Tuning an antibody against a bacterial NIPSNAP protein

The surface this antibody Fv covers, on a bacterial NIPSNAP domain-containing protein, is mostly helical. One part is polar and rich in acidic side chains, while the other offers tyrosines, a valine and glycines, bordered by asparagines.

Target sequence: MITYIELWKAKSTWNDLSKEERENYTNGLGPAIQKLLDNGVQIISWGANDTATVKKVGYDYFAVWSFPSEDAAREFEKMVESVGWHNYFDQVNASGMTTSPQEVIGQMIQAEALAV

Starting antibody: VH: EVQLQESGPSLVKPSQTLSLTCSVTGDSITKHRWSWIRKFPGNKLEYMGYIGKSGSTYYHPSLKSRISITRDTSKNQYYLQLNSVTTEDTATYYCARYPFDYWGQGTSVTVSS VL: DIVLTQSPATLSVTPGDSVSLSCRASQSVINKLHWYQQKSHESPRLLIKYASKLESGIPSRFSGSGSGTDFTLSINSVETEDFGMYFCQQSLFPHLTFGGGTKLEIK

Predicted complex (target, then binder):
Amino acid sequence: MITYIELWKAKSTWNDLSKEERENYTNGLGPAIQKLLDNGVQIISWGANDTATVKKVGYDYFAVWSFPSEDAAREFEKMVESVGWHNYFDQVNASGMTTSPQEVIGQMIQAEALAV
Amino acid sequence: EVQLQESGPSLVKPSQTLSLTCSVTGDSITKHRWSWIRKFPGNKLEYMGYIGKSGSTYYHPSLKSRISITRDTSKNQYYLQLNSVTTEDTATYYCARYPFDYWGQGTSVTVSS
Amino acid sequence: DIVLTQSPATLSVTPGDSVSLSCRASQSVINKLHWYQQKSHESPRLLIKYASKLESGIPSRFSGSGSGTDFTLSINSVETEDFGMYFCQQSLFPHLTFGGGTKLEIK
């Protein structure tokens, strides 16, 4: 079980598209997302980043996913690249094995850099 | 109704800058994405880049170091500058409105000594 | 870059023949593939957008099909006015690319 966080904002290449072009692009995302869901990927949440958030990130949108395996996450990343997403959006990701607050706090107490 | 017309020199020497003008009538250049496209001898088309509605530009990566696309909204014109030309830049140059529903007639440019 | 390969390079036909022109992309462009015609001494003209949508004012003898990497422009019963160059173009990536073209000429 992998938790995967995406944060993105539009580039000028996205803003320069017409409304019709943006609609055409996003209409192709639905079938791709459904295929992921059919293969055990879950959408945890999608949203717009609030400007009032303390220590806010410099991105406009977030998505949080759950992947059944690391291989599923790597295939997702290949799909995102293949549809040209990064030509239209600046994006950063965070991901890792879903564990527990107890395991995370335990790692913080050890105070060692993660090796991998 | 919408018309585009290229203008500029037909002959440019190697290492010089090619400068072309596209004059647009029947539409405002602030409402669309406006492109430069060239056709080489042998009928190969190459997309060069655009200037967008807000004045933002996008250039084909292969030209990024040499190309500049600018505009003058008061004249309803946009421009191509291509630096350091070689004989390989010999082509017919077109201005066009994306999604390429309107094109200029094209202007033939030869790069020769 | 997405490379578009058109075949055949030249197609010689008699008016009234039906023809198909091929465009193959080096990677999937989904349906973001468009077709243009360019007659001698004229500017390109948009025929088909998004693989299969006929542009307004284009005769219904033109049609497009395909998705992903393989696309076809079909002309049913070629007219004498149809001779010229045909190009495909992808718009999935903002650095747009064109195919090498197919010349449709009279036999």

All structures and outcomes here come from a prediction model, with no experiment behind them. Antibody residues carry VH or VL, and residues without a chain label belong to the target. Numbering runs sequentially along each chain. Each candidate is built from, and compared with, the best design so far, called the reference.

Candidate 1 makes the substitution VH Ile29→Val in CDR-H1, where the isoleucine has no lasting contact with the target. It comes out ahead in the prediction and becomes the reference. The smaller valine makes no steady contact either, so the benefit may be indirect, perhaps through the shape of the loop.

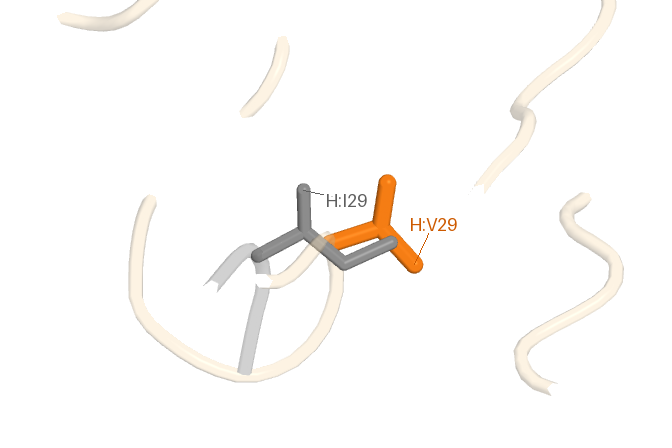
VH Ile29→Val, with the old side chain gray and the new one orange; target residues, blue in close-ups, are too distant to appear here. Each close-up shows one of several predicted models, with close polar atoms joined by dashes; the text counts only contacts that most of the models share.

Candidate 2 tries VL Lys53→Arg in CDR-L2, replacing a lysine with no regular partner on the target. The ranking is essentially unchanged, and the lysine stays. Arginine keeps the positive charge but only grazes Glu20 and Asn24, apparently too lightly to matter.

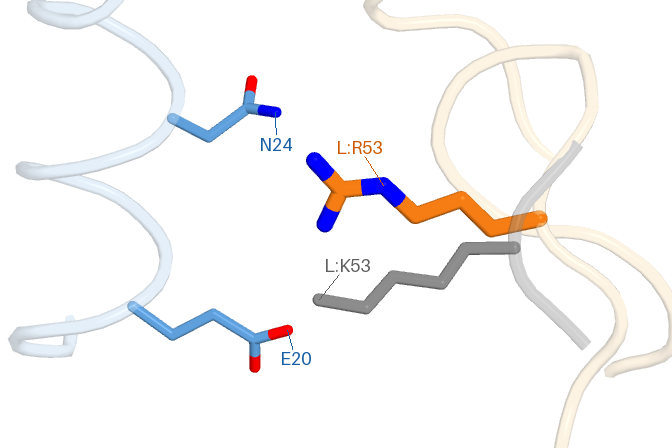
VL Lys53→Arg beside target Glu20 and Asn24.

Candidate 3 carries VL Pro94→Leu in CDR-L3, where proline rests against Thr13, Asn87 and Tyr88. It ranks worse. Leucine keeps the first two contacts and adds a backbone hydrogen bond to Asn87, but loses Tyr88. Across the interface, VH Tyr50 and VH Ser56 give up their hydrogen bonds to Asp16, and new backbone bonds from VH Lys53 and VL Leu92 seem insufficient to compensate in this setting.

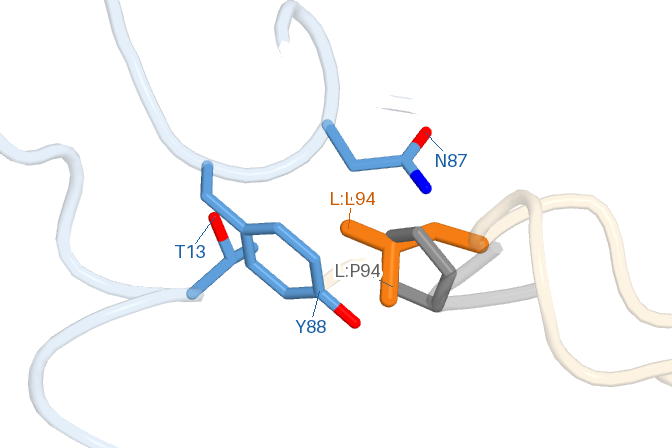
VL Pro94→Leu with target Thr13, Asn87 and Tyr88.

Candidate 4 combines VH Arg33→Gly, VH Lys53→Arg and VL Ser91→Thr. The original arginine lies against Asp16 and forms a salt bridge with Glu21, the lysine brushes Asn15, Asp16 and Leu17, and the serine's backbone hydrogen-bonds to Tyr88. The result is a large predicted loss, and the model cannot place the antibody reliably. Taking a positive charge away from the acidic patch is a plausible contributor, though the substitutions cannot be separated.

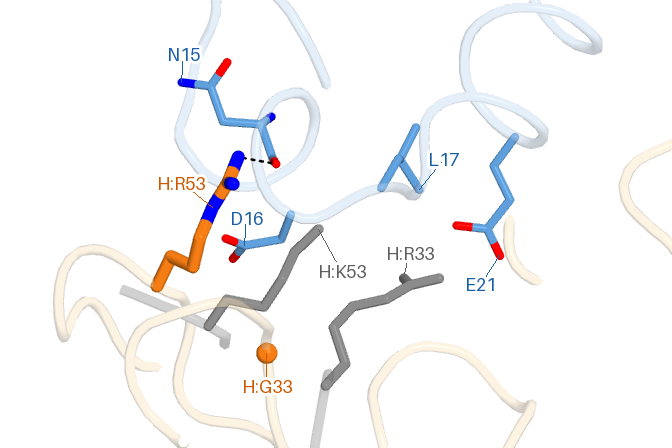
VH Lys53→Arg and VH Arg33→Gly near target Asn15, Asp16, Leu17 and Glu21.

Candidate 5 takes VH Lys53→Arg with VL Ser91→Lys and VL Leu92→Val. The VH lysine skims the Asp16 region, both VL residues bond to Tyr88 through their backbones, and the leucine also meets Val83. By the model, this candidate is far less likely to bind. No dependable arrangement emerges, but a long charged side chain next to a shortened hydrophobic one could disturb the fit of CDR-L3.

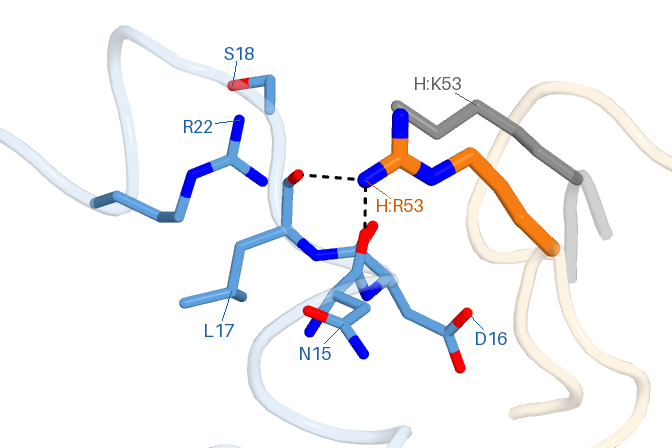
VH Lys53→Arg with target Asn15 through Ser18 and Arg22.

Candidate 6 pairs VL Lys53→Val, at a position without steady contact, with VL Pro94→Ser, at the site touching Thr13, Asn87 and Tyr88. It falls far behind in the prediction, with its placement uncertain. Small, polar serine offers neither proline's rigidity nor much nonpolar surface, which may be part of the cause.

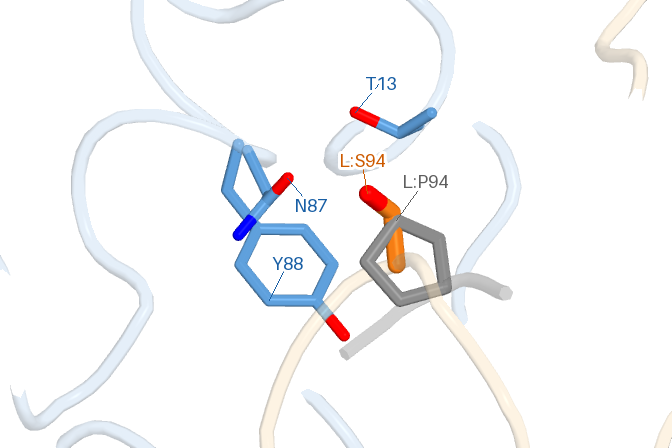
VL Pro94→Ser, overlaid on the reference pose, with target Thr13, Asn87 and Tyr88.

Candidate 7 brings together VL Lys32→Gln, VL Pro94→Leu and VL Leu96→Ser. The lysine leans on Asn24 and Tyr25, and the proline on Thr13, Asn87 and Tyr88, while the outgoing leucine has no stable contact. The modelled interface improves, and all three substitutions enter the reference.

VL Gln32 touches Asn24 and Tyr25 only lightly, VL Leu94 sits against Thr13 and Asn87, and VL Ser96 stays clear. The Asp16 contacts shift as in candidate 3, but now VL Ile30 also settles onto Tyr25 and Gly28. Since VL Pro94→Leu alone ranks worse, one or both companions appear to tip the balance, possibly by letting CDR-L1 fit more closely.

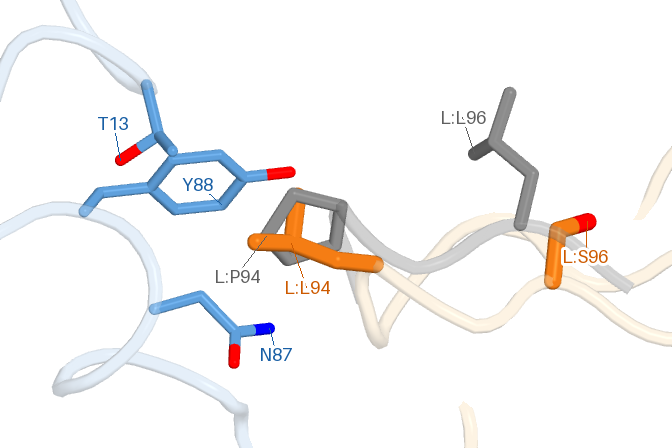
VL Pro94→Leu and VL Leu96→Ser with target Thr13, Asn87 and Tyr88.

Candidate 8 introduces VH Arg33→Glu, VH Tyr50→Asn and VL Leu92→Ile. The arginine engages Asp16 and Glu21, the tyrosine grazes Thr13 and Asp16, and the leucine covers Tyr25, Val83 and Gly84 while its backbone bonds to Asn87. It ranks far worse and yields no trustworthy complex. Repulsion between the new glutamate and the target's acids is a reasonable suspect, although the other changes may contribute.

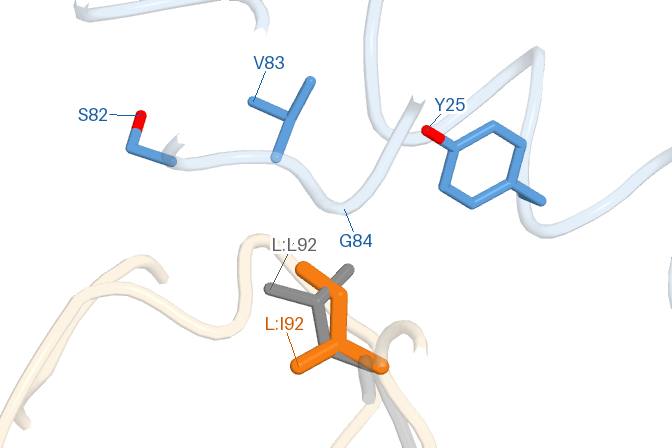
VL Leu92→Ile, overlaid on the reference pose, with target Tyr25, Ser82, Val83 and Gly84.

Candidate 9 makes VH Ser54→Arg and VH Pro99→Lys, where serine just reaches Asp16 and proline rests on Glu21. The modelled interface deteriorates. Yet the lysine keeps the Glu21 contact and forms a salt bridge with Glu20, the arginine brushes Asn15 and Asp16, and VH Ser56 regains its bond to Asp16. These contacts do not explain the result; losing proline's stiffness in CDR-H3 might.

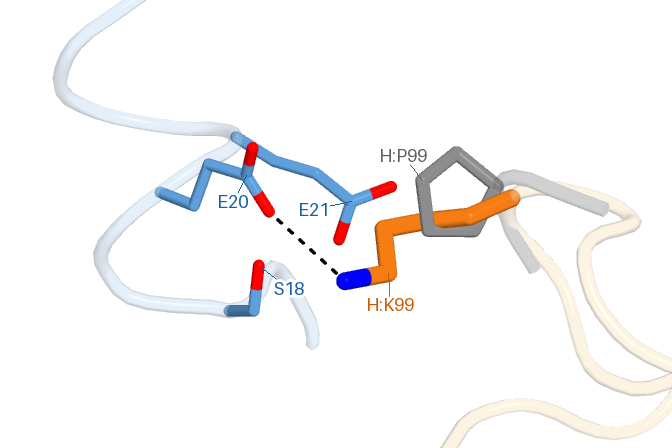
VH Pro99→Lys near target Ser18, Glu20 and Glu21.

Candidate 10 joins VH Phe100→Leu, which replaces a ring lacking steady target contact, to VL Phe93→Gln, which replaces one lying over Gly84. This is a predicted gain, and both are kept. The leucine remains out of contact and the glutamine only skims Asn87, but neighbouring VL Leu94 now reaches Tyr88. Shedding aromatic bulk may let the loops settle differently.

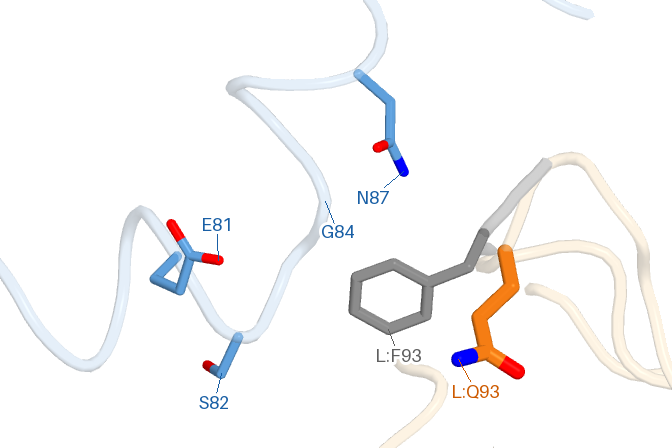
VL Phe93→Gln with target Glu81, Ser82, Gly84 and Asn87.

Candidate 11 contains VH Tyr50→Trp, VH Ser56→Gly and VL Tyr50→Gln. The two VH residues sit at the fringe of Asp16, near Thr13 and Ser12 respectively, while the VL tyrosine presses on Asn24. It comes out far behind, and the model finds no convincing placement. Crowding by tryptophan, a looser loop or the loss of the ring against Asn24 could each be involved.

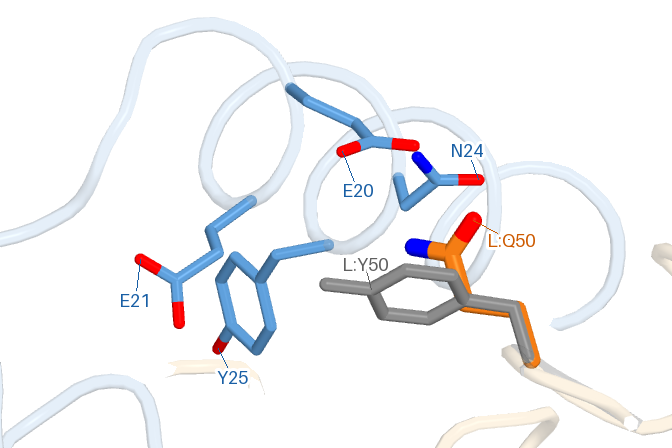
VL Tyr50→Gln, overlaid on the reference pose, with target Glu20, Glu21, Asn24 and Tyr25.

Candidate 12 has VH Ser56→Asp, VL Ile30→Leu and VL Asn31→Ser. The outgoing serine grazes Ser12 and Asp16, the isoleucine spans Tyr25, Gly28 and Val83, and the asparagine touches Gly28 and hydrogen-bonds to the backbone of Asn24. The model finds it less likely to bind. VH Asp56 gains a hydrogen bond to Ser12, but VL Leu30 retains only Val83 and VL Ser31 loses contact. The thinner CDR-L1 footprint probably outweighs the new bond.

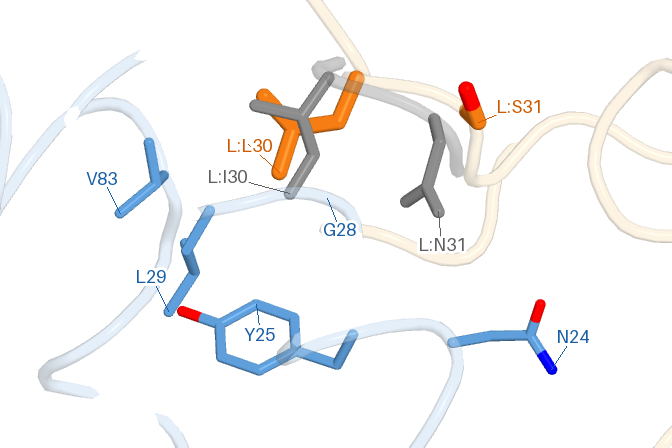
VL Ile30→Leu and VL Asn31→Ser with target Asn24, Tyr25, Gly28, Leu29 and Val83.

Candidate 13 combines VH Pro99→Tyr, VL Ile30→Tyr and VL Leu94→Arg. Here proline lightly touches Glu21, isoleucine meets Tyr25, Gly28 and Val83, and leucine covers Thr13, Asn87 and Tyr88. The predicted loss is large, leaving no reliable structure to inspect. All three replacements are bulkier, so they may not fit against the helices.

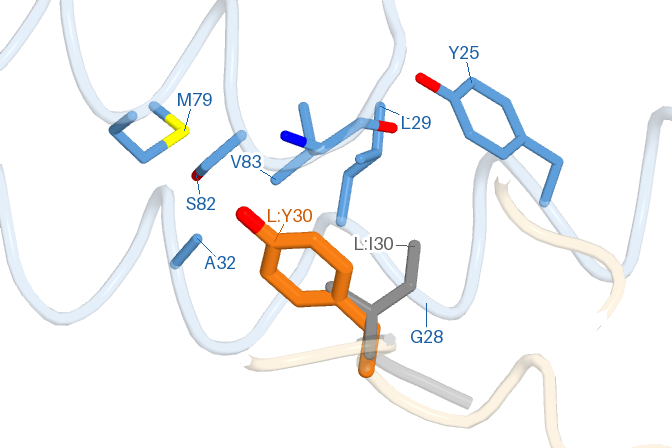
VL Ile30→Tyr, overlaid on the reference pose, with target residues including Tyr25, Gly28 and Val83.

Candidate 14 tries VH Arg33→Asn, VH Gly52→Asn and VL Lys53→Gln. Arginine holds Asp16 and Glu21, glycine just reaches Asp16, and the lysine by now hydrogen-bonds to Asn24. It ranks worse. VL Gln53 preserves that bond and VH Asn52 adds one to Asp16, but VH Asn33 merely brushes Asp16, and VH Lys53 lets go of the Leu17 backbone. Neutral hydrogen bonds seem a poor exchange for the Glu21 salt bridge, although the antibody still docks without it in the model.

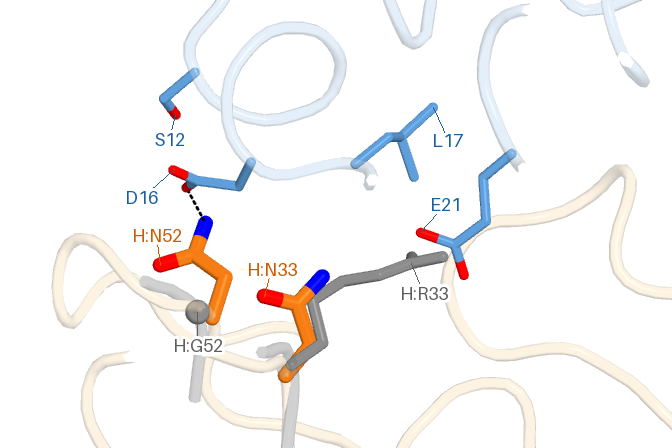
VH Arg33→Asn and VH Gly52→Asn with target Ser12, Asp16, Leu17 and Glu21.

Candidate 15 makes VH Tyr98→Leu, VL Leu33→Phe and VL Ser52→Asn. The tyrosine has only glancing contact with Glu21, and neither VL residue steadily touches the target. It ranks better and becomes the reference. The new side chains add no contacts themselves, but VH Arg33 now also lies against Leu17, and VH Ser54 bonds to Asp16 through both backbone and side chain. That suggests an indirect adjustment of the loops.

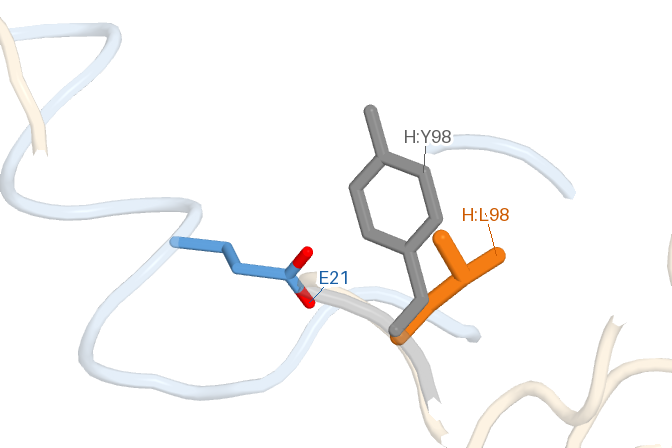
VH Tyr98→Leu beside target Glu21.

Candidate 15 is the best design overall, ranking far better than the start, with a confidently predicted interface. It carries VH Ile29→Val, VH Tyr98→Leu and VH Phe100→Leu, together with VL Lys32→Gln, VL Leu33→Phe, VL Ser52→Asn, VL Phe93→Gln, VL Pro94→Leu and VL Leu96→Ser.

Final antibody: VH: EVQLQESGPSLVKPSQTLSLTCSVTGDSVTKHRWSWIRKFPGNKLEYMGYIGKSGSTYYHPSLKSRISITRDTSKNQYYLQLNSVTTEDTATYYCARLPLDYWGQGTSVTVSS VL: DIVLTQSPATLSVTPGDSVSLSCRASQSVINQFHWYQQKSHESPRLLIKYANKLESGIPSRFSGSGSGTDFTLSINSVETEDFGMYFCQQSLQLHSTFGGGTKLEIK

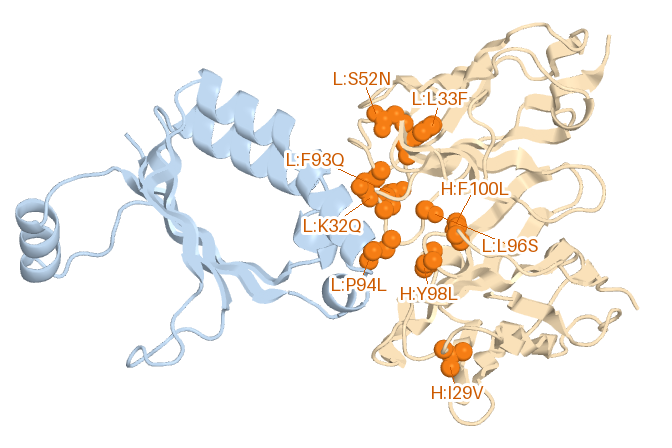
The final complex, with the target pale blue, the antibody pale orange and side chains that differ from the start as orange spheres.

Against the acidic part of this target, the predictions favor well-placed positive charges and hydrogen-bond donors: VH Arg33 for Glu21, framework VL Lys49 for Glu20, and VH Lys53 and VH Ser54 for Asp16. Around Asn24 and Tyr25, they favor the ring of VL Tyr50 among polar VL Asn31, VL Gln32 and VL Lys53. Medium-sized hydrophobic side chains complete the modelled interface, with VL Ile30 on Tyr25, VL Leu92 on Val83 and, given its accompanying substitutions, VL Leu94 on Asn87 and Tyr88.

The predictions disfavor combinations that remove VH Arg33, replace VL Ile30 or VL Leu92, or put serine or arginine at VL 94, though none of these changes is tested alone. An extra salt bridge or hydrogen bond is no guarantee of progress. Every predicted gain includes a substitution at a position without steady target contact, so the model appears to reward keeping the main contacts while adjusting the residues behind them.